The target is an IrrE N-terminal-like domain-containing protein from Alphaproteobacteria, possibly just one domain of it. Its site consists mainly of strands, flanked by helix and loop residues, and mixes hydrophobic side chains with charged ones.

Target sequence: MLDENISRASIPSRPRWDRARREADKLTEPYAKPPIPVHRIAEQSGVDVIFADFGRHAQTVSGFCDFKGAKLYVNRKDNTDRQSFTIAHELGHWILHRELFIAFPDRYPVLPRISAPNKADPLEKEANHFAAHLLVPDRLLSPIRNAAVPALARAFGVSATMMGFRVRNE

The starting binder is a nanobody: QGQLVESGGGLVQPGGSLRLSCADAGDNFADYDMAWYRQAPGKERELVARIFRFGPTNYADFVKGRFTISRDNAKSTLYLQMNSLKPEDTAMYYCAREEGPRNKYIYWGQGTRVTVSA

A model of the two together, with the target as the first chain:
């Protein structure tokens, strides 16, 4: 864990994959069966989940987090699987990056990051990794890993595309 | 804590339109979630629409696309454009400034009356 005196030099140059996975695993430990109730987990983690209309941004923005206000906004027009991924992804930022984003708002402004997320950004990769393991924990996937991808996707409440990436990339 | 002053209410025929305004005299309008509530005689006050400080909105199910909430942070003003008004929309309409978990800390305006008469 990084020191409270975070500087620009302390921002990771590469994703902390194990940390993202471990933090997701802590949150799913109480659940013995899929699907993972990601909305409930987010609220239990201290953030309000808001399904909302995004106006002119409705076609380009899936969601974002107001870290100071502890609100996680989800595009209400997205389908359920995309909404679940959005919640898991933004919860990843809440768990892993909240202190950094609050400390450096000029570098991590809420609105520009919503419009054009940088997929190469280590923090975005961490949030995606966190979301994948939160929605599809290894301990629940392993016993049924040989099932067809569409069946796994239905069981875990995720898209077949996401499940395909999850089973290939662990 | 700045006072909220609603305006734009009145008497209108079914199918008509009104635009409600709420001026916030406070210094930090942009930092708050804002909402419109309504209360018909003998009924509980209910949410009509909310606009969160970064722009996302929620509407009550009964709105069904007829109302549009908006805010102008430069003028510290909240709006509710009400179209296709129905007699059941008759109520006192309140501006609210909200903060805190689940928007539970609410500062209320005095209200403006809307009457939709057949």
């Amino acid at each position: 864990m990084l020191d409270e005196n975070i500087s620009r030099a302390s921002i990771p140059s590469r994703p902390r994959w194990d940390r993202a996975r471990r933090e997701a695993d802590k949150l799913t430990e109480p659940y013995a069966k899929p699907p993972i109730p990601v909305h409930r987990i987010a609220e239990q983690s201290g953030v309000d989940v808001i399904f909302a209309d995004f106006g002119r941004h409705a076609q380009t923005v899936s969601g974002f987090c107001d870290f100071k206000g502890a609100k996680l906004y989800v595009n209400r027009k997205d389908n359920t699987d995309r909404q679940s991924f959005t919640i898991a992804h933004e919860l990843g930022h809440w768990i892993l990056h909240r202190e950094l984003f609050i400390a450096f708002p000029d570098r991590y402004p809420v609105l520009p990051r919503i419009s054009a997320p940088n997929k190469a950004d280590p923090l975005e990769k961490e949030a995606n990794h966190f979301a994948a393991h939160l929605l599809v924990p290894d301990r629940l996937l392993s016993p049924i890993r040989n099932a067809a991808v569409p069946a796994l996707a239905r069981a875990f409440g995720v898209s077949a595309t996401m499940m395909g990436f999850r089973v290939r990339n662990e | 804590q700045g006072q909220l002053v609603e305006s734009g209410g009145g008497l209108v025929q079914p199918g008509g339109s009104l635009r409600l305004s709420c001026a916030d005299a406070g210094d930090n309008f942009a930092d708050y979630d804002m909402a419109w509530y309504r209360q018909a005689p003998g009924k509980e006050r209910e949410l009509v629409a909310r606009i969160f400080r970064f722009g996302p909105t929620n509407y009550a199910d009964f709105v069904k696309g007829r109302f549009t909430i908006s805010r102008d942070n430069a003028k510290s003003t909240l709006y509710l454009q009400m179209n296709s008004l129905k007699p059941e929309d008759t109520a006192m309409y309140y501006c609210a400034r909200e903060e805190g978990p689940r928007n539970k800390y609410i500062y209320w305006g005095q209200g403006t009356r809307v009457t939709v008469s057949a």

Numbering runs sequentially along each chain and follows no antibody scheme. Every structure and outcome here is computed, and none comes from an experiment. Each step modifies the incumbent, the best design so far, and is compared with it.

## Step 1: Asn58 and Asn103

Binder Asn58, in CDR2, hydrogen-bonds to the backbone of target Phe51, and Asn103, in CDR3, to target Lys71. What happens with aspartate in place of Asn58 and glycine in place of Asn103?

Result: Predicted binding is greatly reduced, and no reliable pose emerges. Aspartate cannot donate a side-chain hydrogen bond and glycine has no side chain, so either could be responsible.

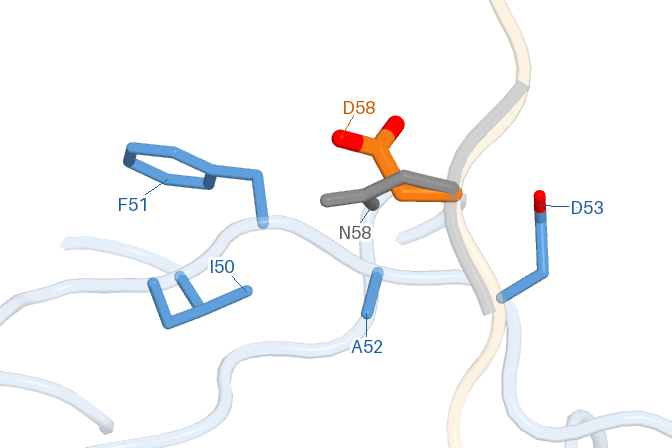
Aspartate (orange) in place of Asn58 (gray), overlaid on the earlier pose beside target Ile50, Phe51, Ala52 and Asp53 (blue). Throughout, dashed lines are the polar contacts of just the one model drawn; the discussion ignores those that don't recur across predictions.

## Step 2: Thr57 and Arg102

Binder Thr57, in CDR2, pairs backbone to backbone with target Asp53, while Arg102, in CDR3, makes a backbone hydrogen bond to target Asp48. How does aspartate in place of each fare?

Result: The pair is predicted to be very damaging, leaving the placement uncertain. Repulsion from the target's own aspartates is a plausible cause.

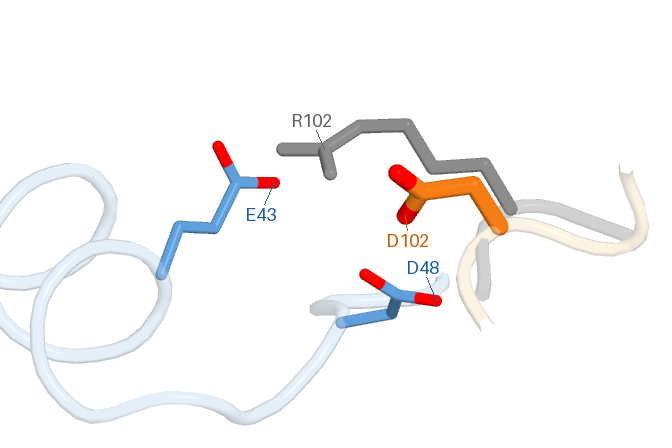
Aspartate in place of Arg102, overlaid on the earlier pose near target Glu43 and Asp48.

## Step 3: Arg53 and Tyr105

Binder Arg53, in CDR2, forms a salt bridge with target Asp66, while Tyr105, in CDR3, has no lasting contact. What about lysine in place of Arg53 and asparagine in place of Tyr105?

Result: Predicted binding is essentially unchanged, and the starting design stays the incumbent. Lysine keeps the bridge, suggesting that either positive side chain serves, although binder Phe52 loses contact with target Lys71.

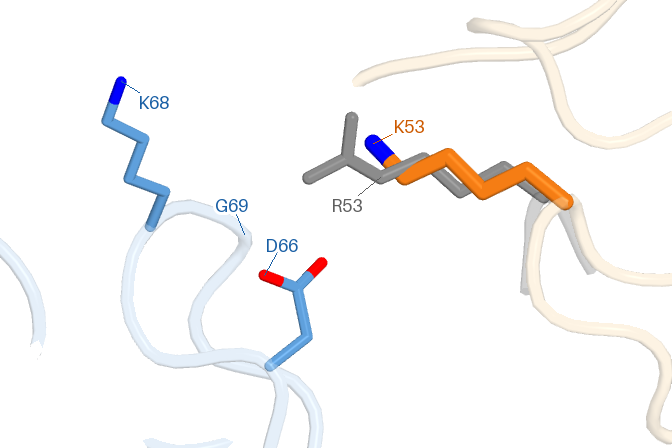
Lysine in place of Arg53, with target Asp66, Lys68 and Gly69.

## Step 4: Pro56 and Thr57

Binder Pro56, next to the backbone-paired Thr57, rests against target Phe54, Phe64 and Tyr73. What follows from tryptophan in place of Pro56 and arginine in place of Thr57?

Result: This is a far poorer predicted binder, with no dependable pose. Tryptophan may overfill the aromatic cluster, but arginine could share the blame.

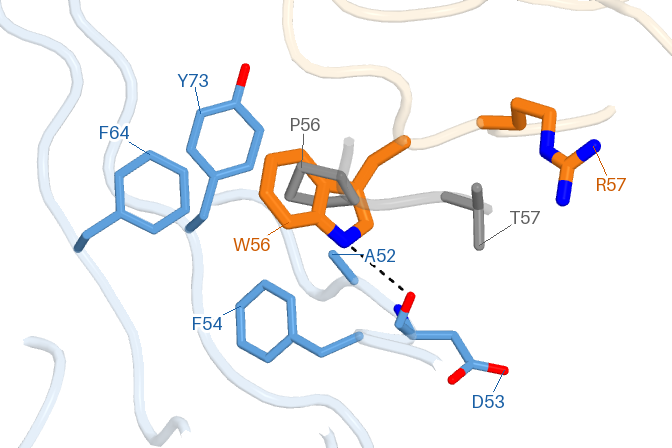
Tryptophan in place of Pro56 and arginine in place of Thr57, with target Asp53, Phe54, Phe64 and Tyr73.

## Step 5: Thr57 and Arg102

These binder residues make backbone hydrogen bonds to target Asp53 and Asp48, respectively. What about tyrosine in place of Thr57 and lysine in place of Arg102?

Result: Predicted binding is improved, and both substitutions enter the incumbent. The backbone bonds persist, tyrosine lies against target Asp53 and Gly55, and lysine rests against target Asp48 while forming salt bridges with it and Glu43. The added packing, the charge pairing or both probably account for the gain.

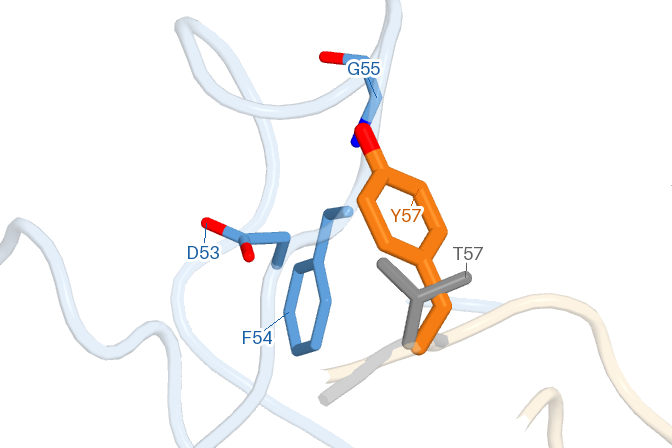
Tyrosine in place of Thr57, with target Asp53, Phe54 and Gly55.

## Step 6: Asp33

Binder Asp33, in CDR1, forms a salt bridge with target Lys71. What does tryptophan in place of Asp33 do?

Result: It is predicted to be very harmful, and the binder cannot be placed with confidence. Trading a complementary charge for a bulky ring is the likely reason.

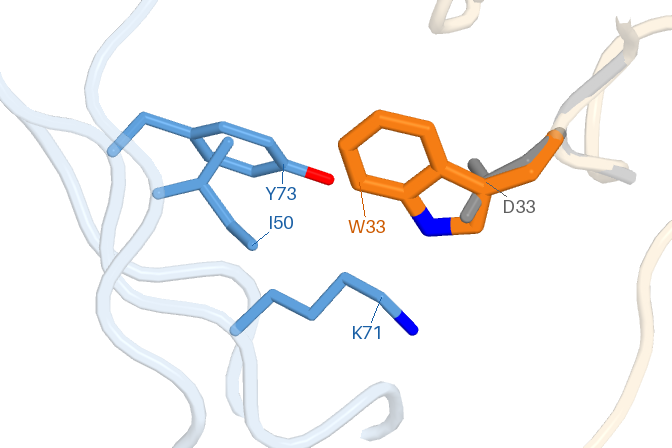
Tryptophan in place of Asp33, overlaid on the earlier pose near target Ile50, Lys71 and Tyr73.

## Step 7: Arg53 and Pro56

Binder Arg53 pairs with target Asp66, and Pro56 meets the target's aromatic cluster. How do tyrosine in place of Arg53 and alanine in place of Pro56 fare?

Result: The variant is inferior by the score. Tyrosine hydrogen-bonds to Asp66, alanine only grazes target Ala52, Asp53 and Phe54, and neighbouring packing shifts. Both the lost salt bridge and the looser fit may matter.

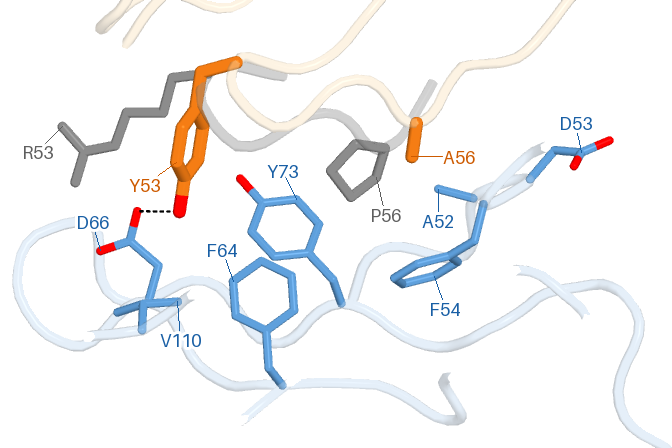
Alanine in place of Pro56 and tyrosine in place of Arg53, with target Phe54, Phe64, Asp66 and Tyr73.

## Step 8: Phe52 and Phe54

In the incumbent's CDR2, Phe52 touches target Ile50, Lys71 and Tyr73, while binder Phe54 touches target Phe64, Asp66 and Val110. What comes of leucine in place of Phe52 and methionine in place of Phe54?

Result: Predicted binding is reduced. Methionine keeps the old contacts and adds target Tyr73, but leucine misses target Lys71, and binder Gly100 loses its backbone hydrogen bond to that lysine. The cost may therefore lie around Lys71.

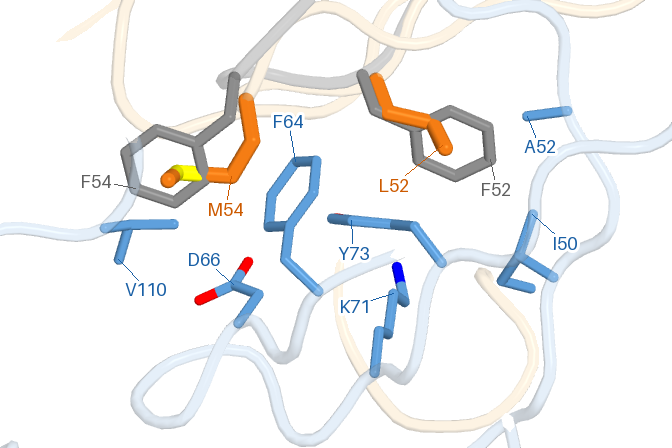
Methionine in place of binder Phe54 and leucine in place of Phe52, with target Ile50, Phe64, Lys71 and Tyr73.

## Step 9: Phe52

Binder Phe52 again starts against target Ile50, Lys71 and Tyr73. What does leucine in place of Phe52 do alone?

Result: It is predicted to be very damaging. Leucine retains only Tyr73, which binder Pro56 no longer touches, though binder Asn58 gains contact with target Ala52. Leucine seems too small for this patch, and methionine apparently softened the loss in step 8.

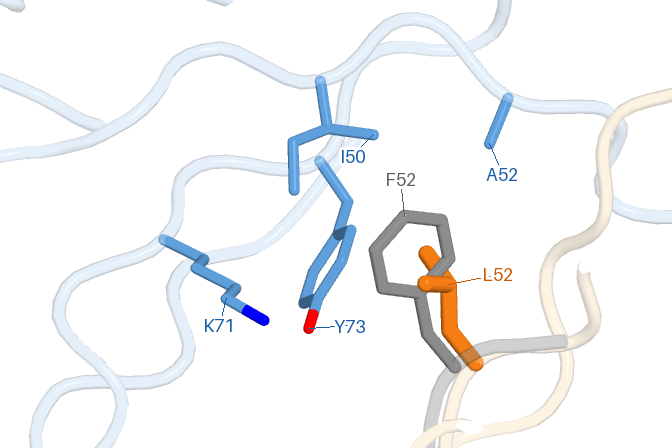
Leucine in place of Phe52, with target Ile50, Ala52, Lys71 and Tyr73.

## Step 10: Lys102

Binder Lys102 forms salt bridges with target Glu43 and Asp48. How does histidine in place of Lys102 compare?

Result: Predicted binding is sharply reduced, with no trustworthy pose. Shorter and mostly uncharged, histidine probably cannot satisfy this acidic pair.

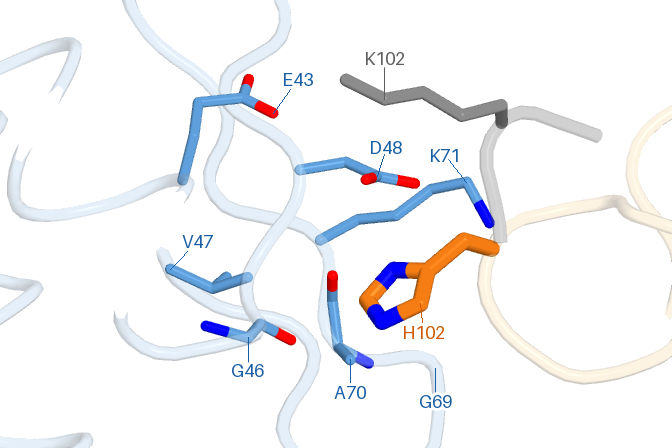
Histidine in place of Lys102, overlaid on the earlier pose near target Glu43, Asp48 and Lys71.

## Step 11: Phe52 and Gly100

Binder Phe52 covers target Ile50, Lys71 and Tyr73, and Gly100, in CDR3, makes a backbone hydrogen bond to that lysine. What about tryptophan in place of Phe52 and alanine in place of Gly100?

Result: This is a poorer predicted binder. Tryptophan keeps the same partners, but alanine merely brushes target Gly69 and Lys71, and binder Lys102 loses its backbone bond to target Asp48. The loop may need glycine's flexibility, or the larger ring may displace it.

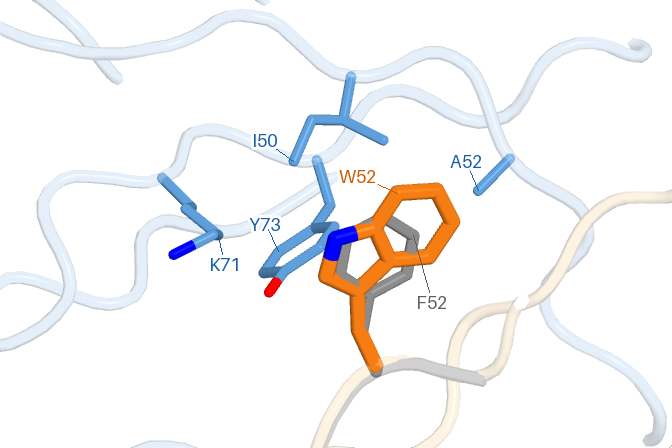
Tryptophan in place of Phe52, with target Ile50, Ala52, Lys71 and Tyr73.

## Step 12: Pro56 and Asn103

Binder Pro56 sits against the target's aromatic cluster, and Asn103 hydrogen-bonds to target Lys71. What happens with alanine in place of Pro56 and aspartate in place of Asn103?

Result: The pair is predicted to be harmful. Aspartate gains a salt bridge with Lys71, but alanine reaches only target Phe54. Binder Phe52 also parts from Lys71, and binder Lys102 loses its backbone bond to target Asp48. As in step 7, losing proline is a suspect, though neither step isolates it.

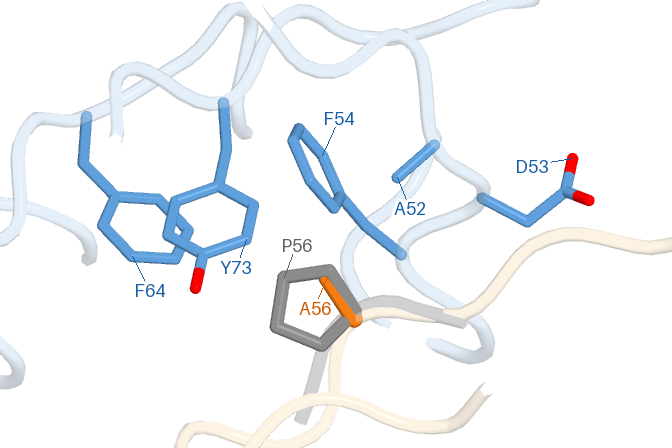
Alanine in place of Pro56, with target Phe54, Phe64 and Tyr73.

## Step 13: Phe54

Binder Phe54 lies against target Phe64, Asp66 and Val110. What does valine in place of Phe54 do?

Result: It is predicted to be advantageous and joins the incumbent. Valine keeps target Phe64, gives up Asp66 and Val110, and reaches Tyr73, as methionine did. It may fit the aromatic surface better, though the contacts alone do not settle why.

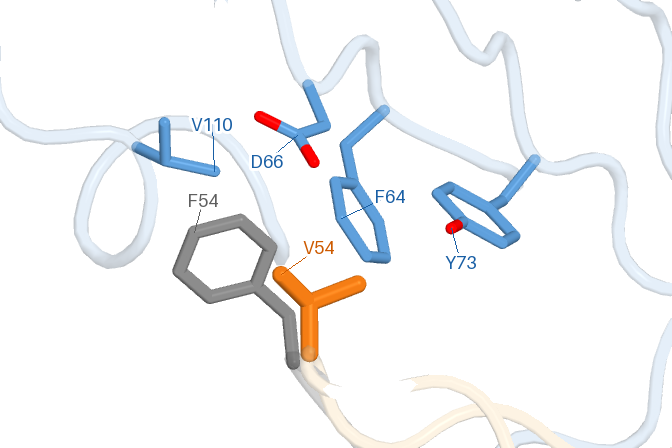
Valine in place of binder Phe54, with target Phe64, Asp66, Tyr73 and Val110.

## Step 14: Tyr57 and Lys102

Binder Tyr57 lies along target Asp53 and Gly55, and Lys102 bridges target Glu43 and Asp48. How does arginine in place of each fare?

Result: The variant is far inferior by the score. Both positions keep their backbone bonds, but tyrosine's packing and the Asp48 salt bridge vanish, as does the bond from binder Asn58 to target Phe51. Backbone pairing alone seems insufficient, though the substitutions' effects cannot be separated.

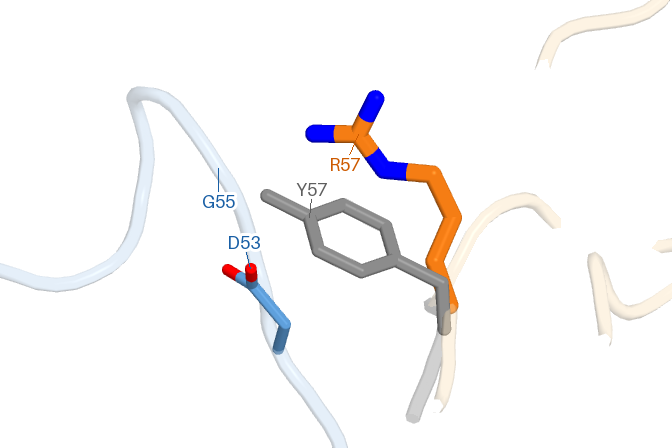
Arginine in place of Tyr57, with target Asp53 and Gly55.

## Step 15: Asp33

Binder Asp33 still pairs with target Lys71. What follows from glycine in place of Asp33?

Result: Predicted binding is greatly reduced. Glycine makes no stable contact, and binder Lys102 loses its salt bridge with target Asp48. New contacts, including a bridge from binder Asp31 to target Lys68, do not compensate. Since tiny and bulky replacements both fare badly, the missing charge is the likely cause.

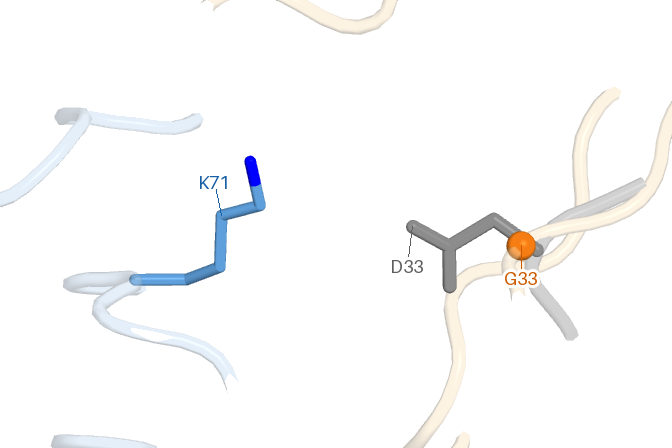
Glycine in place of Asp33, with target Lys71.

## What the target wants

The best design comes from step 13 and is a far better predicted binder than the start, with a confidently modelled interface. It carries valine in place of Phe54, tyrosine in place of Thr57 and lysine in place of Arg102.

Final sequence: QGQLVESGGGLVQPGGSLRLSCADAGDNFADYDMAWYRQAPGKERELVARIFRVGPYNYADFVKGRFTISRDNAKSTLYLQMNSLKPEDTAMYYCAREEGPKNKYIYWGQGTRVTVSA

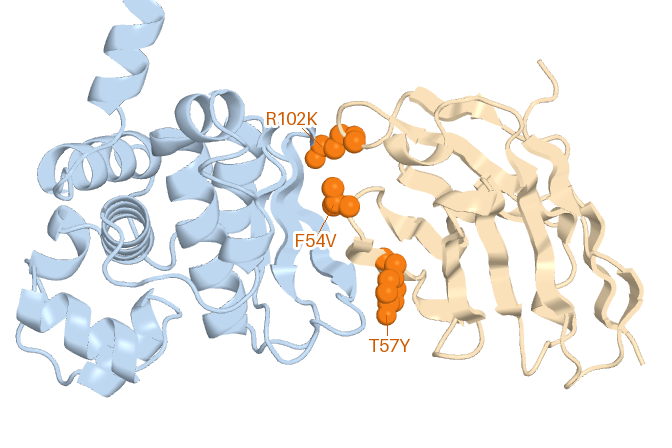
The final complex, with the target pale blue, the binder pale orange and the side chains that differ from the start as orange spheres.

In the binder's CDR2, the predictions favor phenylalanine at 52 against target Ile50, Lys71 and Tyr73, and valine at 54 against target Phe64 and Tyr73. On the evidence of paired substitutions, they also favor proline at 56 in the aromatic cluster, tyrosine at 57 for packing alongside its backbone bond, and the hydrogen bonds of binder Asn58, Gly100 and Asn103.

Around this core they favor complementary charges: binder Asp33 for target Lys71, arginine or lysine at 53 for target Asp66, and lysine at 102 for target Glu43 and Asp48. They disfavor losing the acid at 33, the ring at 52 or the positive charge at 102, and, less certainly, placing charged residues at 57 or replacing the proline at 56.